Biochemist: A tryptophan on a strand, with helices and loops nearby, marks this site on phytanoyl-CoA dioxygenase (PhyH) from Piscirickettsia. The binder is a nanobody, and both chains are numbered sequentially.

The target is: MKIVSEIVQLETAGWLIIKDLLSQDEVDLCRKLIDQCEVAYQPWQAYRQPGVFHHLPLVDYRFLRVLERLADSKILNDYFDHNNFILNSFGGAVNNKTMDKNSYLKEIHRDVNYYIKNYPLMMNVLIMLDPFSKVNGAIEILPGSHKVREKPSADEFNTNNIQVLSNAGDVLFFNSYVWHRAGISETLDKRRALTLTYTPSYFKPQADYSEIYINLPDDMKNEFYKAVLGKSSKIVKNLDEWYIDYEK

The starting nanobody is: EVKLVESGGGLVQPGGSLRLSCAASGRTSGVKVTGWYRQTPGKQRDLVAGIFPLGNTVYGDSVKGRFTISRDNTKNTVYLQMNSLKPEDTAVYYCAAGLRGQLSLETYDYWGQGTQVTVSS

The predicted pose of the binder on its target:
């Protein structure tokens, strides 16, 4: 698919899938890392939904390497009209038959509560770490709903939604105004995904990933990670940070 | 299965108008995008217009402002109103329906047989 057709679909329908954006090796690493998260998140078990992991880079910075693959697609640059943008959130979800059927993820929702028509407020990115199918609860989206302020009725959503069927290594981009929900899994097999959001660089992110940048390995200390992790747009806390330490 | 039948093609002078129809039959409830494409000999099919279930529309750059896609759900028919026609609009026009809701040519599941539009002075 040519980039021009992809941008037109994203603008009009609010969603786009890029096939095989992650390599098998990148998928395998992310699978290994997310499979360790039930243990790594045990201290917060009482406060979170089973199979949902927020802010994965705070646990293991290696998750951040997928950001290079997302940048290769150029979709984020086009969406934000070549303005600076930052990572707002980076989570993971493991769906199977045992996931709570009353989870808010299963209800029709959008990830922003503020609507400005035609403004690129936020972009959702879903990285498939396993195949997404009807049986394992592939995400359901309502194409074009990013242009509608009101929540769709259940009938409208059920009639017109698309269940996004895809393979491991595929990446789904969707406008955060799009109404969507998680599908219901009928299998005990894991269906793993990474869930990211991006905003313009001067929005306050959900997590301050700029603090991770300081401790990254040398091969990740470059202008790309500095910008996307919000280090270049860090909130100044004192005058030394503004005048003396500005480029830190 | 979905079957698509185009109609309304023909010969028209520059500046004229035509209205193409794409009548769909079969299991149409699963269609998530309907598109009009056109093809000249030796070239790939080019996007002319597309319509999504909520009524969002897309147009190829060369037809914006001149062509309008619309849908009548009671007749399971998608229309292409073509105004201010130019010789460059001469092509076979194909209707396509996709279950995946994507605009890429390879993602469409069903295609009509095509209808000829000729714009000649």
């Amino acid at each position: 698919m040519k980039i021009v057709s992809e941008i037109v679909q994203l603008e009009t329908a609010g969603w786009l899938i890029i096939k095989d954006l992650l390599s098998q090796d990148e998928v395998d690493l992310c699978r290994k890392l997310i499979d360790q998260c039930e243990v790594a998140y045990q201290p917060w078990q009482a406060y979170r939904q089973p199979g949902v992991f927020h802010h994965l880079p705070l646990v293991d910075y290696r998750f951040l390497r997928v950001l290079e693959r997302l940048a290769d697609s150029k979709i984020l640059n086009d969406y934000f009209d070549h303005n600076n943008f930052i990572l707002n959130s980076f989570g993971g979800a493991v769906n199977n038959k045992t996931m709570d059927k009353n989870s808010y993820l299963k209800e029709i929702h959008r990830d922003v509560n503020y609507y400005i028509k035609n403004y690129p407020l936020m972009m959702n990115v879903l990285i498939m770490l396993d195949p997404f199918s009807k049986v394992n609860g592939a995400i359901e989206i309502l194409p074009g709903s990013h242009k509608v302020r009101e929540k769709p009725s259940a009938d409208e959503f059920n009639t017109n939604n698309i269940q996004v069927l895809s393979n491991a290594g595929d990446v789904l981009f969707f406008n955060s105004y799009v109404w969507h929900r998680a599908g219901i899994s009928e299998t005990l097999d894991k269906r793993r995904a990474l869930t990211l959001t991006y905003t313009p660089s001067y929005f306050k992110p959900q997590a301050d990933y700029s603090e991770i940048y300081i401790n990254l390995p040398d091969d990740m200390k470059n202008e790309f990670y500095k910008a996307v992790l919000g280090k270049s747009s860090k909130i100044v806390k004192n005058l030394d940070e503004w005048y003396i330490d500005y480029e830190k | 299965e979905v079957k698509l039948v185009e109609s309304g093609g023909g010969l028209v002078q520059p500046g004229g108008s035509l209205r193409l129809s794409c009548a769909a039959s079969g299991r149409t409830s699963g269609v998530k995008v309907t598109g009009w494409y056109r093809q000249t000999p030796g070239k790939q099919r080019d996007l002319v217009a597309g319509i999504f279930p909520l009524g969002n529309t897309v147009y190829g750059d060369s037809v914006k402002g001149r062509f309008t896609i619309s849908r009548d759900n009671t007749k399971n028919t998608v229309y292409l109103q073509m105004n201010s026609l130019k010789p460059e609009d001469t092509a076979v026009y194909y209707c396509a329906a996709g279950l995946r809701g994507q605009l890429s040519l390879e993602t469409y599941d069903y295609w009509g047989q095509g209808t000829q539009v000729t714009v000649s002075s």

Structural biologist: All structures and binding outcomes here are computational estimates, and none has been measured. The nanobody's CDR3 meets that tryptophan, Trp15, along with the target's Gln9. CDR2 covers the target around Thr12 and Gly144, while CDR1 reaches the backbone near Asn161.

Biochemist: How does Val58→Trp/Gly101→Glu affect the thermodynamic favourability of binding?

Structural biologist: It is predicted to fall sharply. Val58 rests against the target's Val8 and Thr12, and Gly101 grazes its Gln9, Trp15 and Ile162. The mutant has no reliable placement; either larger side chain might crowd the interface.

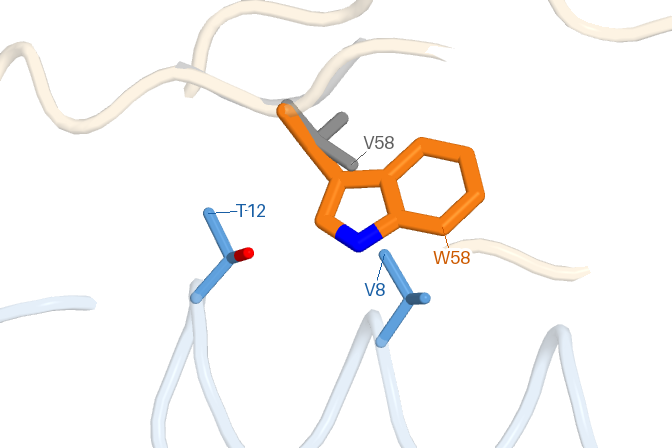
Val58→Trp overlaid on the parent pose near target Val8 and Thr12, with the old side chain gray, the new orange and target residues blue. Only one of the repeated predictions is pictured each time, with dashes for its possible hydrogen bonds; only those that persist from model to model count as bonds in the text.

Biochemist: Would Lys32→Leu/Ser104→Asp outcompete the parent sequence?

Structural biologist: No, it is expected to lose badly, with no convincing pose. Lys32 hydrogen-bonds to the target backbone at Thr159 and Asn161, which leucine's side chain cannot do. That seems the likelier cause, since Ser104 only brushes the target's Met1.

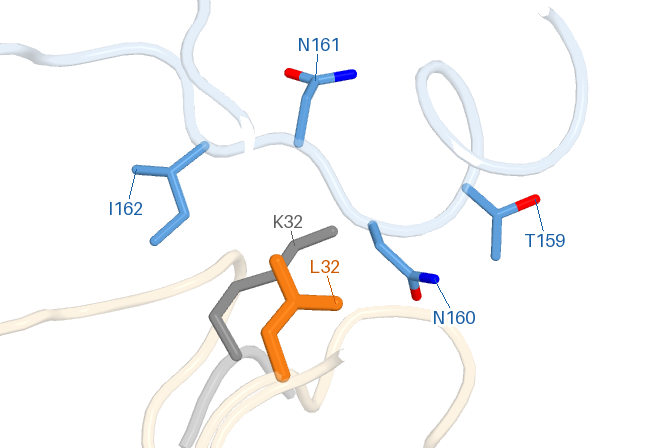
Lys32→Leu overlaid on the parent pose, with target Thr159, Asn161 and Ile162.

Biochemist: Tell me what Arg100→Glu does to affinity.

Structural biologist: It greatly lowers predicted affinity and leaves the pose uncertain. Arg100 merely skims the target's Trp15 and Ile162, so contacts don't explain this; the charge reversal may matter.

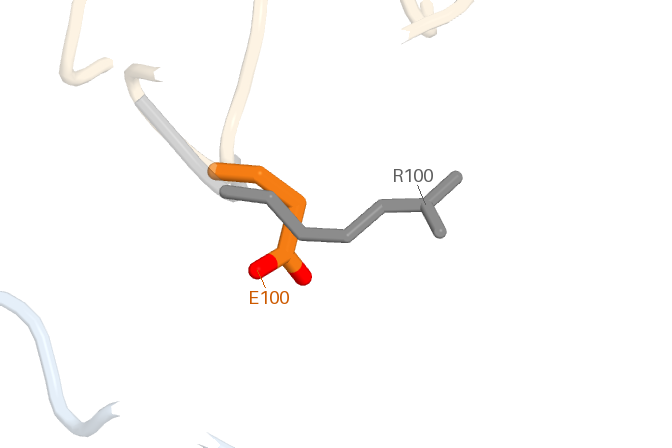
Arg100→Glu, with no target residue near enough to draw.

Biochemist: How favourable is binding with Gln102→Leu/Thr107→Glu?

Structural biologist: More favourable, as modelled, and this becomes the parent sequence. Gln102 touches the target's Gln9 and Trp15, whereas leucine lies against its hydrophobic Trp15 and Ile17. Position 107, previously without a steady partner, forms a salt bridge to target Lys19. Either substitution could be responsible. Meanwhile, Gly101 gains a backbone hydrogen bond to target Gln9, and Asn56 loses its packing against target Thr12.

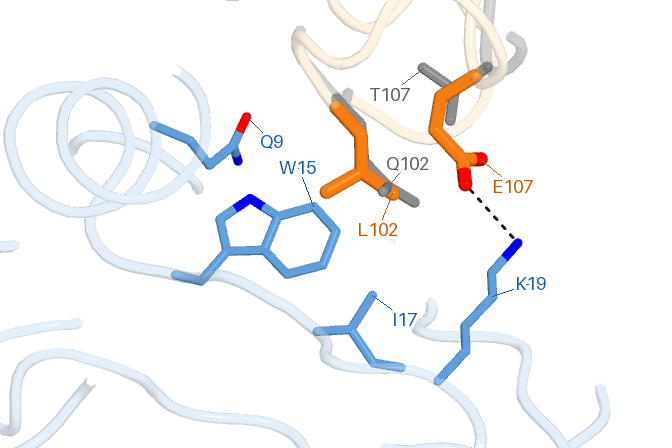
Gln102→Leu/Thr107→Glu, with target Gln9, Trp15, Ile17 and Lys19.

Biochemist: Would Leu54→Asp outcompete this parent sequence?

Structural biologist: No, a heavy loss is predicted, without a dependable pose. Leu54 nestles against the target's Leu142, Gly144, Ser145 and Glu156. Aspartate probably sacrifices hydrophobic contact and repels that glutamate.

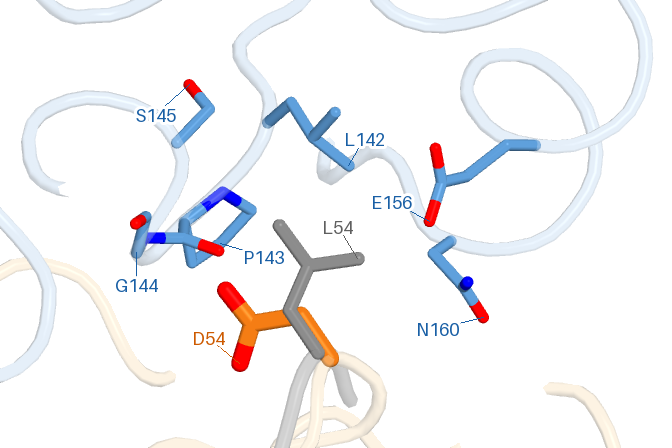
Leu54→Asp overlaid on the parent pose, with target Leu142, Gly144, Ser145 and Glu156.

Biochemist: What does Lys32→Trp/Gly101→Thr do to affinity?

Structural biologist: Computed affinity drops steeply, and no clear pose emerges. Tryptophan is unlikely to reproduce Lys32's bonds to the target backbone, and threonine may disturb Gly101's bond to target Gln9. Their effects can't be separated.

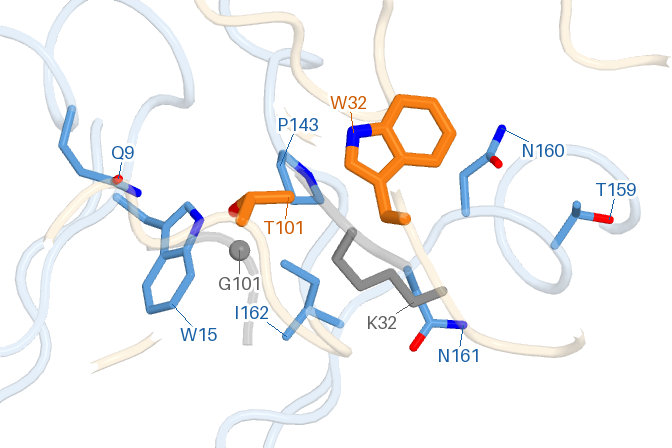
Lys32→Trp/Gly101→Thr overlaid on the parent pose, with target Gln9, Trp15, Thr159 and Asn161.

Biochemist: How does Val58→Ala affect the favourability of binding?

Structural biologist: It goes up in the prediction, so Ala58 joins the parent sequence. Alanine keeps the contact with target Thr12 and gives up Val8. Perhaps a smaller side chain sits more comfortably against that helix.

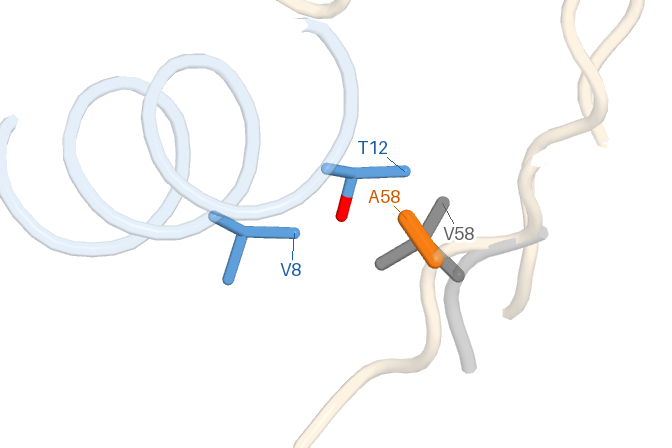
Val58→Ala, with target Val8 and Thr12.

Biochemist: Would Phe52→Tyr/Leu103→Lys win against the parent sequence?

Structural biologist: No, it is predicted to fall far behind, and its placement is unresolved. Phe52 lies on the target's Thr12 and Ala13; Leu103 lies on its Val8 and Gln9, with a backbone hydrogen bond to the latter. Burying either a hydroxyl or a charge there could be costly.

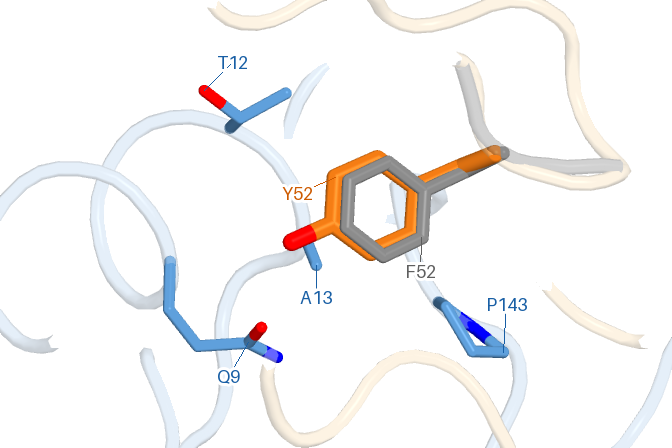
Phe52→Tyr overlaid on the parent pose, with target Gln9, Thr12, Ala13 and Pro143.

Biochemist: Tell me what Asn56→Val/Arg100→Glu does to affinity.

Structural biologist: It lowers modelled affinity drastically, leaving no trustworthy pose. Valine cannot make Asn56's hydrogen bond to the target's Thr12 backbone. But Glu100 is already very damaging alone, so valine's share is unknown.

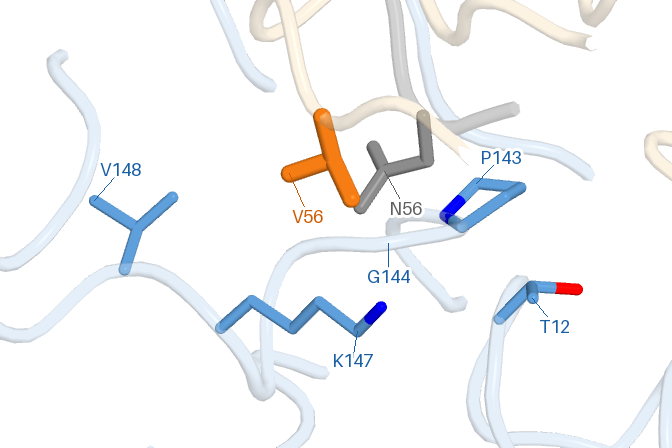
Asn56→Val, with target Thr12, Pro143 and Gly144.

Biochemist: Does Leu102→Met/Ser104→Tyr change how favourable binding is?

Structural biologist: It is predicted to stay about the same, so the parent sequence stands. Methionine keeps leucine's contacts with target Trp15 and Ile17. Where serine grazes the target's Ser5, tyrosine covers Ser5, Glu6 and Gln9, yet the pair brings no clear gain.

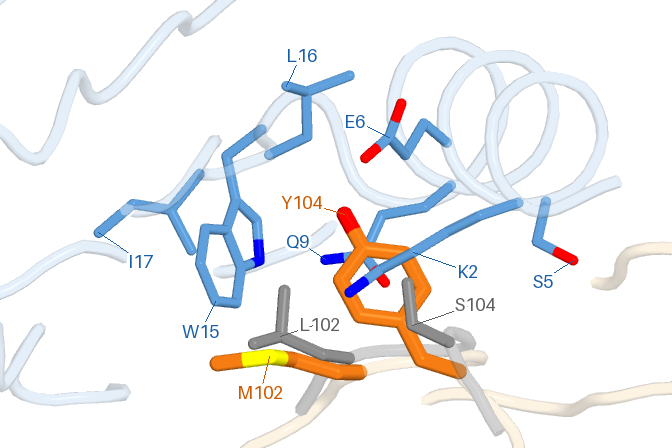
Leu102→Met/Ser104→Tyr, with target Ser5, Glu6, Gln9, Trp15 and Ile17.

Biochemist: Would Phe52→Leu/Arg100→Tyr outcompete the parent sequence?

Structural biologist: No, it is expected to lose. Leu52 retains target Thr12 and Ala13 and adds Pro143, while Tyr100 leans on target Trp15, which arginine only brushes. Asn56 gains a bond to the target's Gly144 backbone, but Leu102 leaves target Ile17. Losing that contact, the phenyl ring or the positive charge might outweigh the gains.

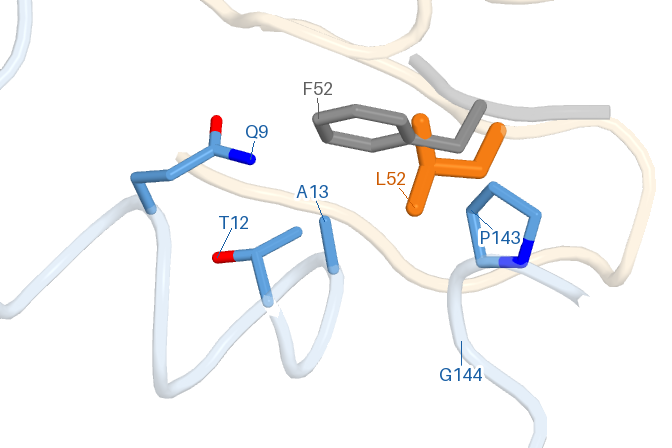
Phe52→Leu, with target Thr12, Ala13 and Pro143.

Biochemist: What happens to affinity with Ala58→Thr/Leu103→Asn?

Structural biologist: Predicted affinity plunges, and the mutant cannot be placed reliably. Threonine restores a branched side chain beside target Thr12, and asparagine removes leucine's hydrophobic surface from target Val8 and Gln9. Either may hurt.

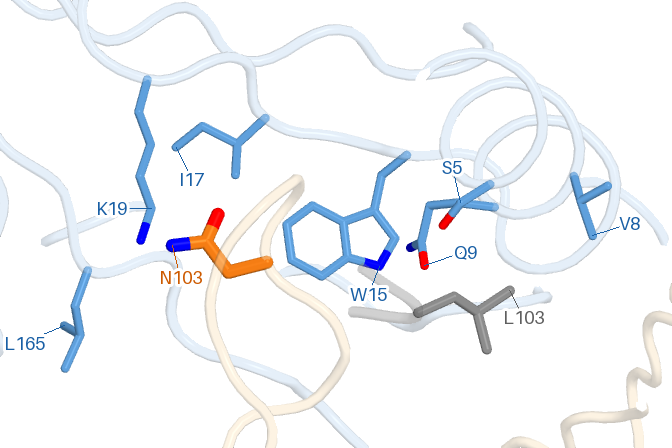
Leu103→Asn overlaid on the parent pose, with target Val8, Gln9, Trp15 and Ile17.

Biochemist: How is the favourability of binding affected by Arg100→Ser?

Structural biologist: It is computed to go down. Both residues make only glancing contact with target Trp15 and Ile162, which explains little. With glutamate faring worse still, I infer that positive charge helps here.

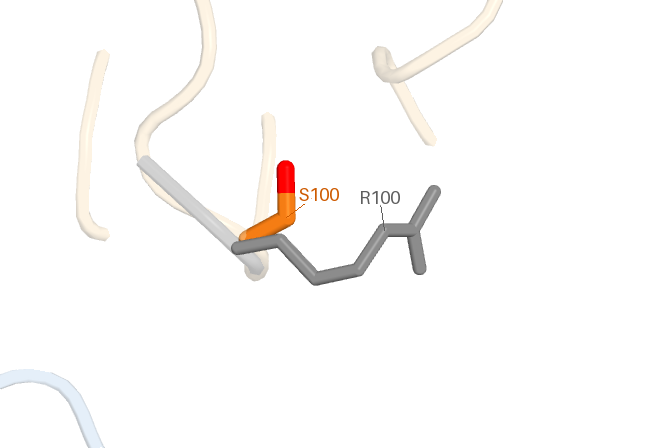
Arg100→Ser, with no target residue within drawing distance.

Biochemist: Would Lys32→Pro/Phe52→Tyr beat the parent sequence?

Structural biologist: No, it is predicted to lose by a wide margin, with no settled pose. Proline removes the amine that bonds to the target backbone and may distort CDR1. Tyrosine again adds a hydroxyl near target Thr12 and Ala13, so the blame could be shared.

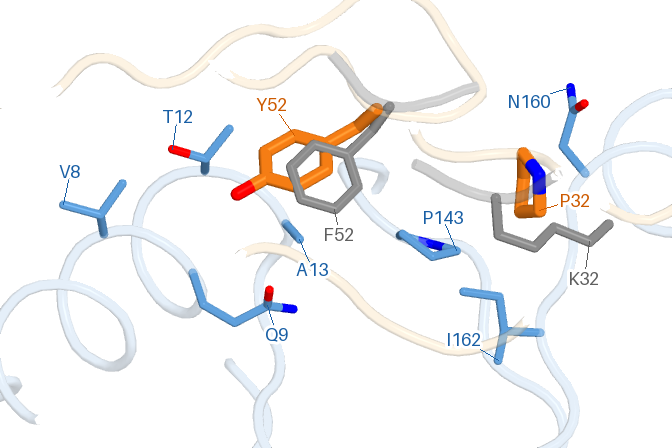
Lys32→Pro/Phe52→Tyr overlaid on the parent pose, with target Thr12, Ala13, Asn160 and Ile162.

Biochemist: Tell me what Thr57→Glu/Ser104→Phe does to affinity.

Structural biologist: It raises predicted affinity, and both substitutions enter the parent sequence. Phenylalanine spreads over the target's Ser5, Glu6 and Gln9, well beyond serine's reach, while position 57 still only skims target Thr12. That points to the ring, though it is never tested alone. Asn56 also gains a bond to the target's Gly144 backbone, and Leu102 trades target Ile17 for Gln9.

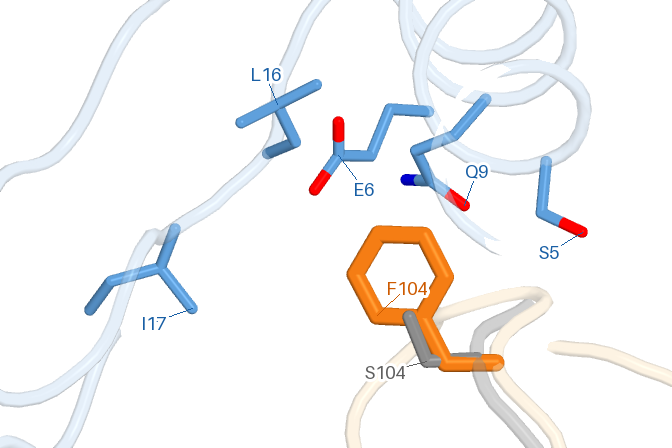
Ser104→Phe, with target Ser5, Glu6 and Gln9.

Biochemist: How does Leu54→Lys/Glu57→Asp affect the favourability of binding?

Structural biologist: It falls a long way in the prediction, and the pose becomes doubtful. Position 57 hardly meets the target, so I suspect the loss of leucine against target Leu142, even though lysine's charge complements the target's Glu156.

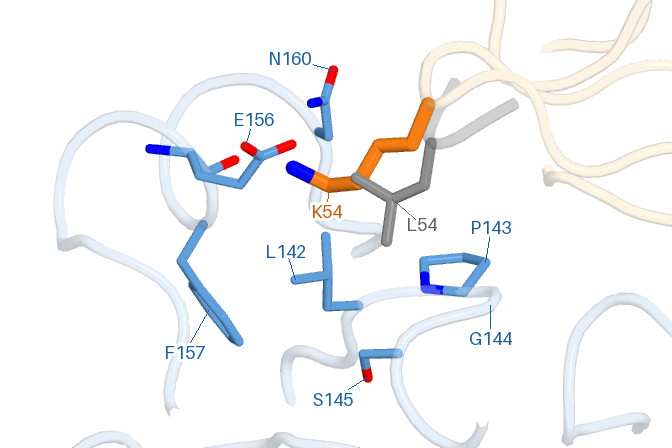
Leu54→Lys overlaid on the parent pose, with target Leu142, Gly144, Ser145 and Glu156.

Biochemist: Which design ranks highest overall?

Structural biologist: The one carrying Thr57→Glu/Val58→Ala/Gln102→Leu/Ser104→Phe/Thr107→Glu. It is predicted to bind far better than the start, with a confidently modelled interface.

Its sequence is: EVKLVESGGGLVQPGGSLRLSCAASGRTSGVKVTGWYRQTPGKQRDLVAGIFPLGNEAYGDSVKGRFTISRDNTKNTVYLQMNSLKPEDTAVYYCAAGLRGLLFLEEYDYWGQGTQVTVSS

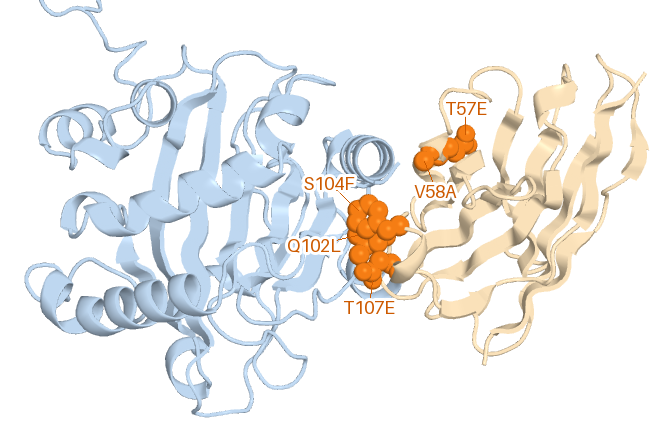
The whole final complex, with the target pale blue, the nanobody pale orange and side chains that differ from the start as orange spheres.

Biochemist: So what does this target want from a binder?

Structural biologist: The predictions favour hydrogen-bond donors facing the target's backbone, supplied by Lys32 and Asn56, and hydrophobic side chains at Phe52, Leu54 and Leu103. They prefer a small residue at 58 and retain Gly101, whose backbone bonds to target Gln9, as well as Arg100, despite its sparse contacts. As parts of pairs, they favour leucine at 102 against target Trp15, phenylalanine at 104 along the target's first helix, and glutamate at 107 opposite target Lys19.

The clearest things to avoid in the nanobody are aspartate at 54 and glutamate or serine at 100. Paired substitutions also caution against replacing Lys32 or Phe52, adding bulk at 58 or 101, and putting lysine at 54 or polar side chains at 103.